A nanobody against an L1 protein from Pleurodeles waltl

A glutamate on one of the target's loops meets the starting nanobody's CDR2 in a cluster of hydrogen bonds, next to a helix that all three CDRs touch. The target is an L1 transposable element RRM domain-containing protein from the newt Pleurodeles waltl. All structures and changes in binding here come from computation, not measurement.

Target: MPSNKLNQKSASKPARQLLFSEALQHKRLASTSTNPQTSSPPTESSTMAEKSHSTTMDRILQEITTVSRRIEGMDASITSLTLETKSMRAEIAGFQSRVTGLEQRMGLVEAQTTMSRDRDQDLIYLRSKLTDMEDRSRRDNIRLHGIPENEEGVDVQSFLRSILPKLTSLDFDPPIEFQRAHRVGPKRPSNSSRPRPIIACLLRHNQTRQILQAARKHGPFQLDQYDIRITADYSKETNDRIKAFLALRPDCANWR

Starting nanobody: QVQLVETGGGLVQPGGSLKLSCAASGSTFDFVSMGWYRQAPGKQRELVATMFNTLSINSEDSVKGRFTISRDNAKNTVYLQMNSLKPEDTAVYYCNANLESPRLEEYWGQGTQVTVSS

Modelled complex:
Amino acid sequence: MPSNKLNQKSASKPARQLLFSEALQHKRLASTSTNPQTSSPPTESSTMAEKSHSTTMDRILQEITTVSRRIEGMDASITSLTLETKSMRAEIAGFQSRVTGLEQRMGLVEAQTTMSRDRDQDLIYLRSKLTDMEDRSRRDNIRLHGIPENEEGVDVQSFLRSILPKLTSLDFDPPIEFQRAHRVGPKRPSNSSRPRPIIACLLRHNQTRQILQAARKHGPFQLDQYDIRITADYSKETNDRIKAFLALRPDCANWR
Amino acid sequence: QVQLVETGGGLVQPGGSLKLSCAASGSTFDFVSMGWYRQAPGKQRELVATMFNTLSINSEDSVKGRFTISRDNAKNTVYLQMNSLKPEDTAVYYCNANLESPRLEEYWGQGTQVTVSS
Repeated sequence: MPSNKLNQKSASKPARQLLFSEALQHKRLASTSTNPQTSSPPTESSTMAEKSHSTTMDRILQEITTVSRRIEGMDASITSLTLETKSMRAEIAGFQSRVTGLEQRMGLVEAQTTMSRDRDQDLIYLRSKLTDMEDRSRRDNIRLHGIPENEEGVDVQSFLRSILPKLTSLDFDPPIEFQRAHRVGPKRPSNSSRPRPIIACLLRHNQTRQILQAARKHGPFQLDQYDIRITADYSKETNDRIKAFLALRPDCANWR
Repeated sequence: QVQLVETGGGLVQPGGSLKLSCAASGSTFDFVSMGWYRQAPGKQRELVATMFNTLSINSEDSVKGRFTISRDNAKNTVYLQMNSLKPEDTAVYYCNANLESPRLEEYWGQGTQVTVSS
């Protein structure tokens, strides 16, 4: 398909028509400047018969010369077109080689795109699985926000064991026990306006539920100038979904 | 062994004031919290106030601006200043302390009677 367009365009009508027209002008010019009869001496009786016969023969010779020069001009034009055709064939061969190379490179890009899509699907699945595993491992975790730095003393578990029943107005039997409890992140000054949250992992899931239920019902807990909040310990991805959901409900935006 | 000793209870007229004291006897123990509960006749024991290092928890129903808790950590003593006393404040007041220890150790005093009557 492209070679057909290139051939039609390379037929550059004006240039080839000019060469053909020049060949015609050369025929007319040669006919005018090469009249071979101007140098012959005439005789009377042979002049009339010879003139008539000579005039006919001269005209035939002139036409043969004209045809011969047209043939030479056509040969030159054919030679020129042959060279141009050869050049165009070489260009087409070059384009075919480039197209083949581009097709091979496109095949590699398509294979990479497919592998990239498969990798993206694997990443989405793995992220979802990690979020699920994080949330399951955090099922018995709570976060306490707003506890002033160092308020917990040396033994965070003793502090939580004491404060949690008092905040929630719940009696726990058996008493609350923890696998672990600690502040999250780098240490902050005691007068920080944004104290680090305390994460605690309770031993008993039912006590975790009771605390979170009380926090939803009665929280936040306002103690003097401090607001104490108790929340579930969700993964970052789960928290981001909750934040996006709350942003879609304008009446929830008034909750501080 | 730890013992909590309450003092400062007694009979007072409505509108009066009392200051309860609770001292922990024994060697140097670190308490994560010290505070006061009360139990009126026929009622369940209820939290009045408790104090951690700087945080205090007060029962809003019982103590709305009338009671002030304070703590002297050097003496292992907690105080409850009770002002504008009402007959419904009549109860046995118990000192409560939670030990800073890996064990589940909570201590109670014997209680001190506070009676508000004309």

Numbering runs sequentially along each chain, not by an antibody scheme. Every mutant is made from, and compared with, the running best.

1. Q: What happens when CDR3's Leu104 goes to Tyr?

A: The replacement is predicted to be advantageous, and it is carried forward. Both side chains rest against the target's Arg161, but an aromatic ring may offer arginine a broader, more suitable surface. The gain comes despite the nanobody's Asn53 losing a hydrogen bond to the backbone of target Asn150.

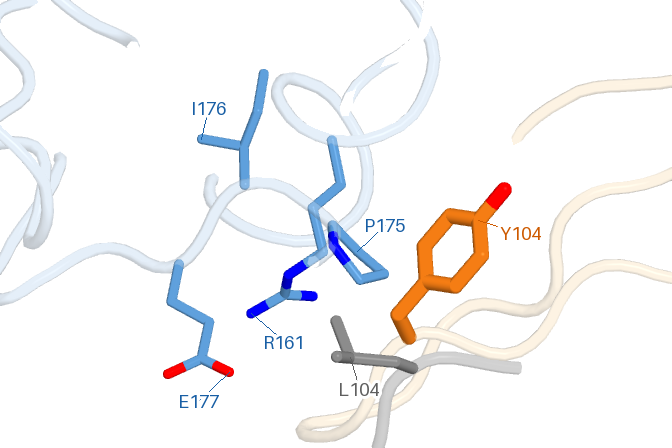
Leu104 to Tyr near Arg161 and Pro175, with the old side chain gray, the new one orange and target residues blue. In every panel, a dashed line is a polar contact in that particular model; the description keeps to bonds found in a majority of the models.

2. Q: How does Thr54 to Gly in CDR2 fare?

A: It is predicted to be severely damaging, leaving no reliable binding pose. Thr54 hydrogen-bonds to the target's Glu151 through both backbone and side chain. Glycine removes the hydroxyl and probably loosens the loop.

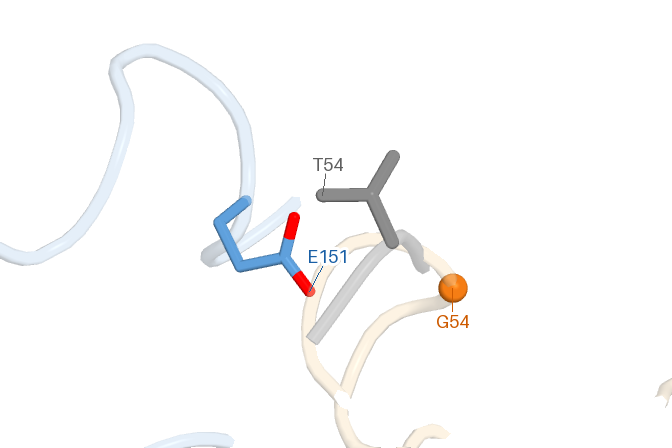
Thr54 to Gly beside Glu151, overlaid on the earlier pose.

3. Q: And Asn98 to Val in CDR3?

A: This mutant is predicted to be very damaging, and its placement becomes uncertain. Asn98 hydrogen-bonds to Ser162 and Lys166 on the target's helix. Valine's side chain cannot, and here nothing seems to make up the loss.

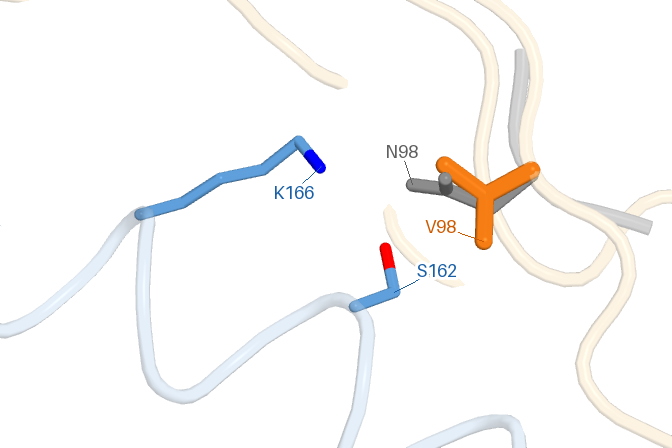
Asn98 to Val near Ser162 and Lys166, overlaid on the earlier pose.

4. Q: What about Ser33 to Asp in CDR1 with Glu105 to Leu in CDR3?

A: The pair is predicted to be severely damaging, with no dependable pose. Ser33 hydrogen-bonds to the target's Ser162, whereas Glu105 has no lasting target contact. Aspartate may fit that spot poorly, but neither replacement is tested alone.

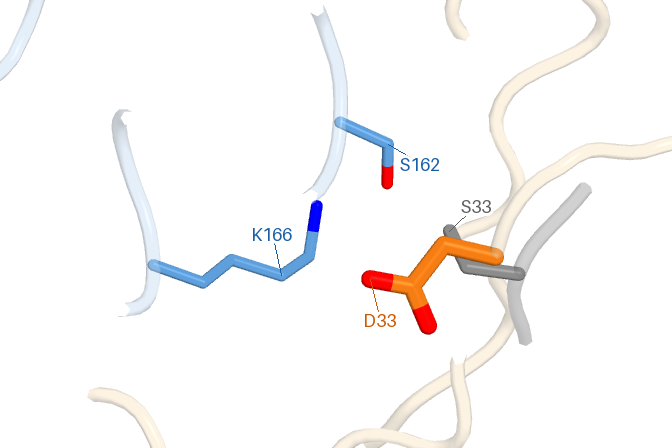
Ser33 to Asp near Ser162 and Lys166, overlaid on the earlier pose.

5. Q: What does Leu55 to Ile do in CDR2?

A: It is predicted to be tolerated, with essentially no change, so the running best keeps leucine. Isoleucine still nestles against the target's Pro148, Glu151 and Tyr226 and retains the backbone hydrogen bond to Glu151, but loses touch with Leu223. Either hydrophobic shape apparently serves.

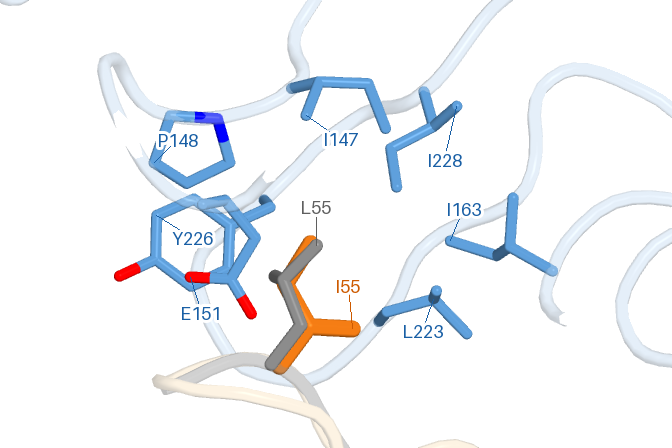
Leu55 to Ile among Pro148, Glu151, Leu223 and Tyr226.

6. Q: What if Thr54 and Leu55 both go to Gly?

A: The combination is predicted to be heavily damaging, and no convincing complex emerges. It removes both the hydroxyl that bonds to target Glu151 and the neighboring hydrophobic side chain. Thr54 to Gly is already costly alone, so leucine's share is unclear from this mutant.

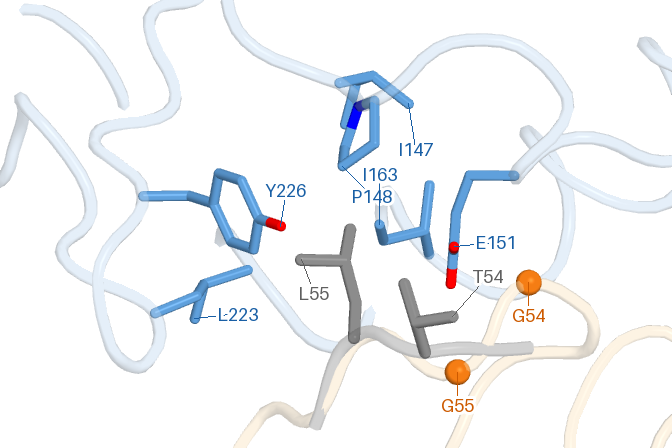
Thr54 and Leu55 to Gly near Pro148, Glu151 and Tyr226, overlaid on the earlier pose.

7. Q: And Leu55 to Gly by itself?

A: This too is predicted to be severely damaging, with the pose unresolved. Glycine has nothing to put between the target's Pro148, Leu223 and Tyr226. Since isoleucine is accepted, nonpolar bulk looks like the requirement.

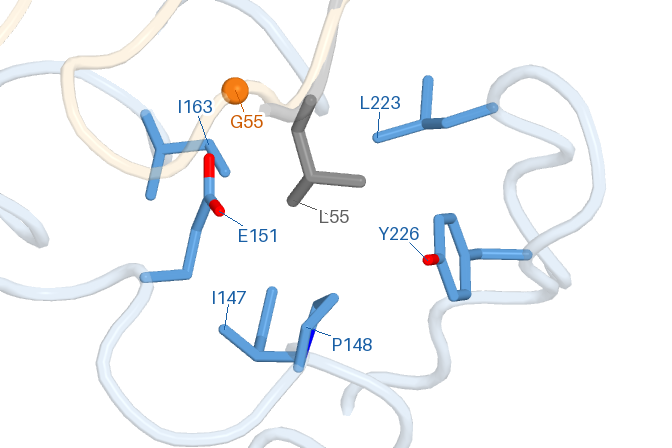
Leu55 to Gly near Pro148, Leu223 and Tyr226, overlaid on the earlier pose.

8. Q: How does Ile57 to Pro in CDR2 turn out?

A: Proline is predicted to be very damaging and yields no trustworthy pose. Ile57 lies against the target's Lys166, Leu167 and Leu223. Proline probably covers less of that greasy surface, and may distort the backbone.

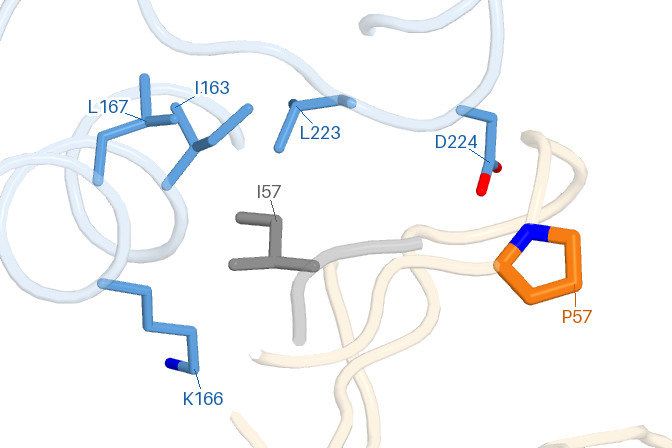
Ile57 to Pro near Lys166, Leu167 and Leu223, overlaid on the earlier pose.

9. Q: What comes of CDR2's Asn58 to Leu together with Asn98 to Val?

A: Together they are predicted to be severely damaging, without a settled pose. Asn58 has no consistent target contact at this stage. Valine again forfeits the hydrogen bonds to target Ser162 and Lys166, which could account for the result alone.

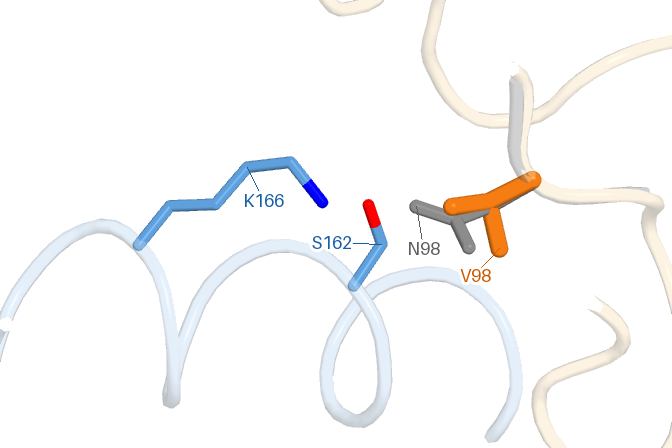
Asn98 to Val beside Ser162 and Lys166, overlaid on the earlier pose.

10. Q: What is the effect of Phe52 to Asn in CDR2?

A: It is predicted to be highly damaging, and the nanobody cannot be placed reliably. The ring sits against Phe159, Ser162 and Ile163 of the target's helix. Small, polar asparagine is probably a poor match for this largely hydrophobic patch.

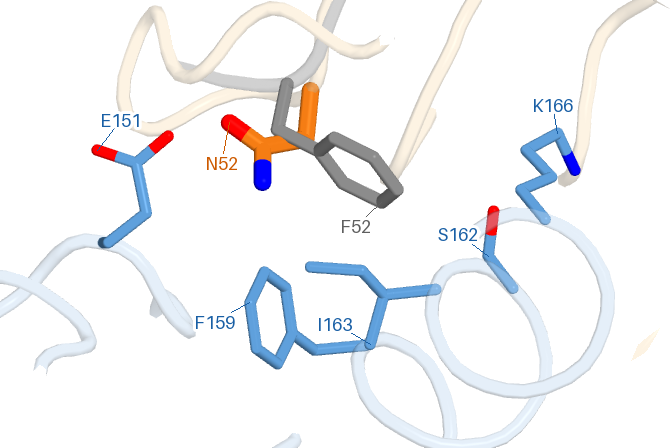
Phe52 to Asn near Phe159, Ser162 and Ile163, overlaid on the earlier pose.

11. Q: And Asn53 to Pro, next door?

A: The mutant is predicted to be severely damaging, with no clear binding mode. Asn53 hydrogen-bonds to the target's Glu151 using both backbone and side chain. Proline lacks a backbone NH and a polar side chain, so it likely disrupts that arrangement.

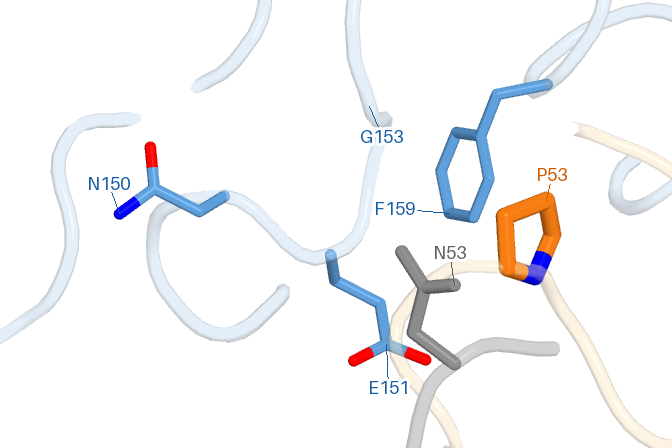
Asn53 to Pro near Asn150 and Glu151, overlaid on the earlier pose.

12. Q: What happens with Leu55 to Gly plus CDR3's Glu100 to Tyr?

A: This pairing is predicted to be very damaging and gives no credible pose. Glu100 touches the target's Asp155 and hydrogen-bonds to its backbone. But stripping the side chain from position 55 is costly by itself, so little can be inferred about tyrosine.

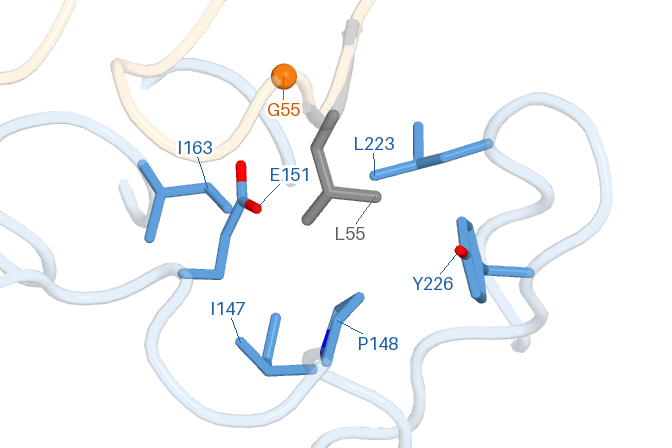
Leu55 to Gly near Pro148, Leu223 and Tyr226, overlaid on the earlier pose.

13. Q: What about Asn98 to Val plus Glu100 to Tyr?

A: The pair is predicted to be advantageous, and both replacements join the running best. Val98 still touches the target's Ser162 but gives up the hydrogen bonds. Tyr100 lies across target Val154, Asp155 and Ser158, bonding to the backbone of Glu152 instead of Asp155. CDR2 contacts also shift, with Asn53 regaining its bond to target Asn150.

Because valine alone is damaging, tyrosine appears to compensate, perhaps by covering more surface and removing a negative charge beside an acidic loop. Whether valine itself helps is unknown.

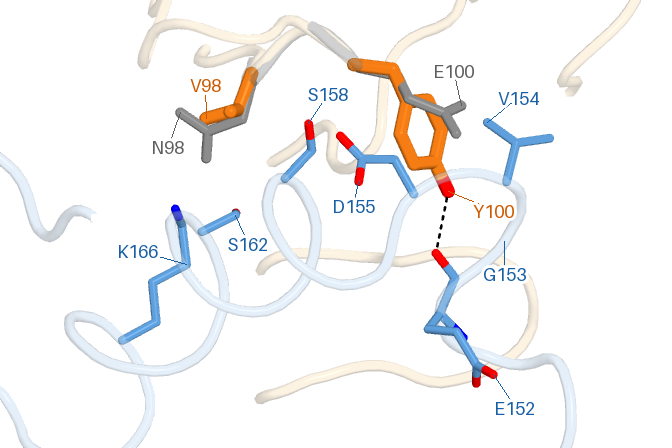
Asn98 to Val and Glu100 to Tyr near Glu152, Val154, Asp155, Ser158 and Ser162.

14. Q: How does Pro102 to Asp in CDR3 fare?

A: It is predicted to be damaging. Pro102's backbone hydrogen-bonds to the target's Arg161, whereas aspartate hardly reaches that residue despite its opposite charge. Proline's rigidity may hold the backbone in position.

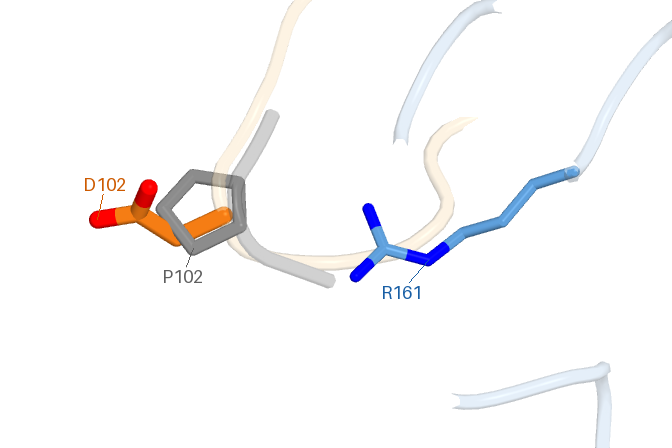
Pro102 to Asp beside Arg161.

15. Q: What does Ile57 to Gln do?

A: Glutamine is predicted to be severely damaging, leaving the pose in doubt. Ile57 now contacts the target's Ile163, Lys166 and Leu167, a surface unlikely to welcome a polar amide. Taken with proline, this suggests a need for a sizeable nonpolar side chain.

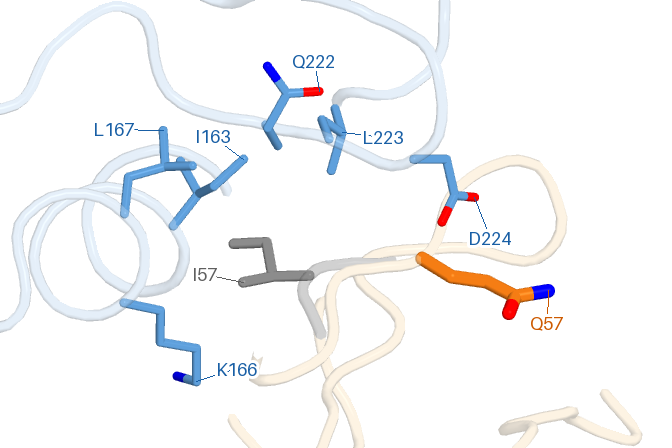
Ile57 to Gln near Ile163, Lys166 and Leu167, overlaid on the earlier pose.

16. Q: And Ser33 to Arg with CDR2's Ser56 to Asp?

A: These are predicted to be heavily damaging, with no reliable complex. Ser33 hydrogen-bonds to the target's Ser162, and Ser56 to its Asp224. Arginine may crowd the helix and aspartate may repel Asp224, but their effects cannot be separated.

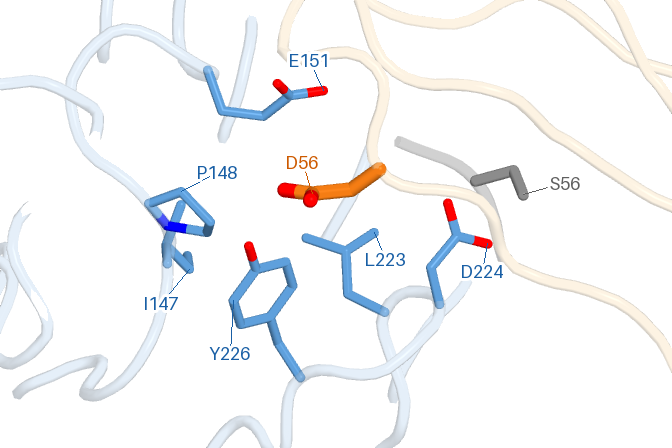
Ser56 to Asp near Glu151 and Asp224, overlaid on the earlier pose.

The overall best is mutant 13, carrying Leu104 to Tyr, Asn98 to Val and Glu100 to Tyr. It is predicted to bind far better than the start, with a confidently modelled interface.

Final nanobody: QVQLVETGGGLVQPGGSLKLSCAASGSTFDFVSMGWYRQAPGKQRELVATMFNTLSINSEDSVKGRFTISRDNAKNTVYLQMNSLKPEDTAVYYCNAVLYSPRYEEYWGQGTQVTVSS

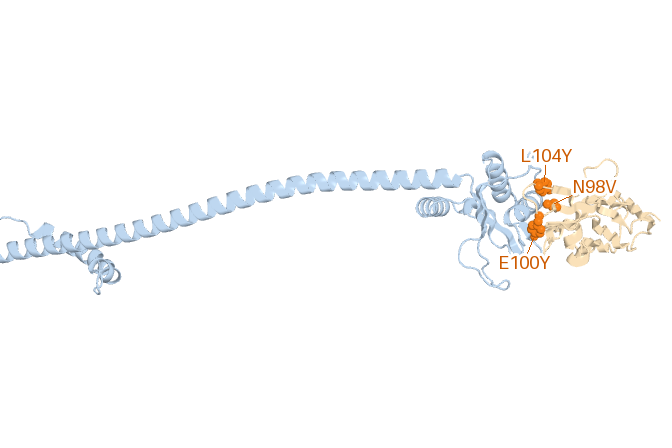
The final complex, with the target pale blue, the nanobody pale orange and changed side chains as orange spheres.

What does this target want? The predictions favor a CDR2 that combines hydrophobic packing with hydrogen bonds: Phe52 against the target's helix, Leu or Ile at 55 beside its Pro148 and Tyr226, Ile57 by its Leu167, and Asn53 and Thr54 bonded to its Glu151. In CDR3 they favor Tyr104 and Pro102 at the target's Arg161, and Tyr100, paired with Val98, along its acidic loop.

They disfavor glycine at 54 or 55, proline at 53 or 57, polar amides at 52 or 57, aspartate at 102, and Val98 without Tyr100. Serines at 33 and 56 look worth keeping, though charged replacements there are tested only in pairs.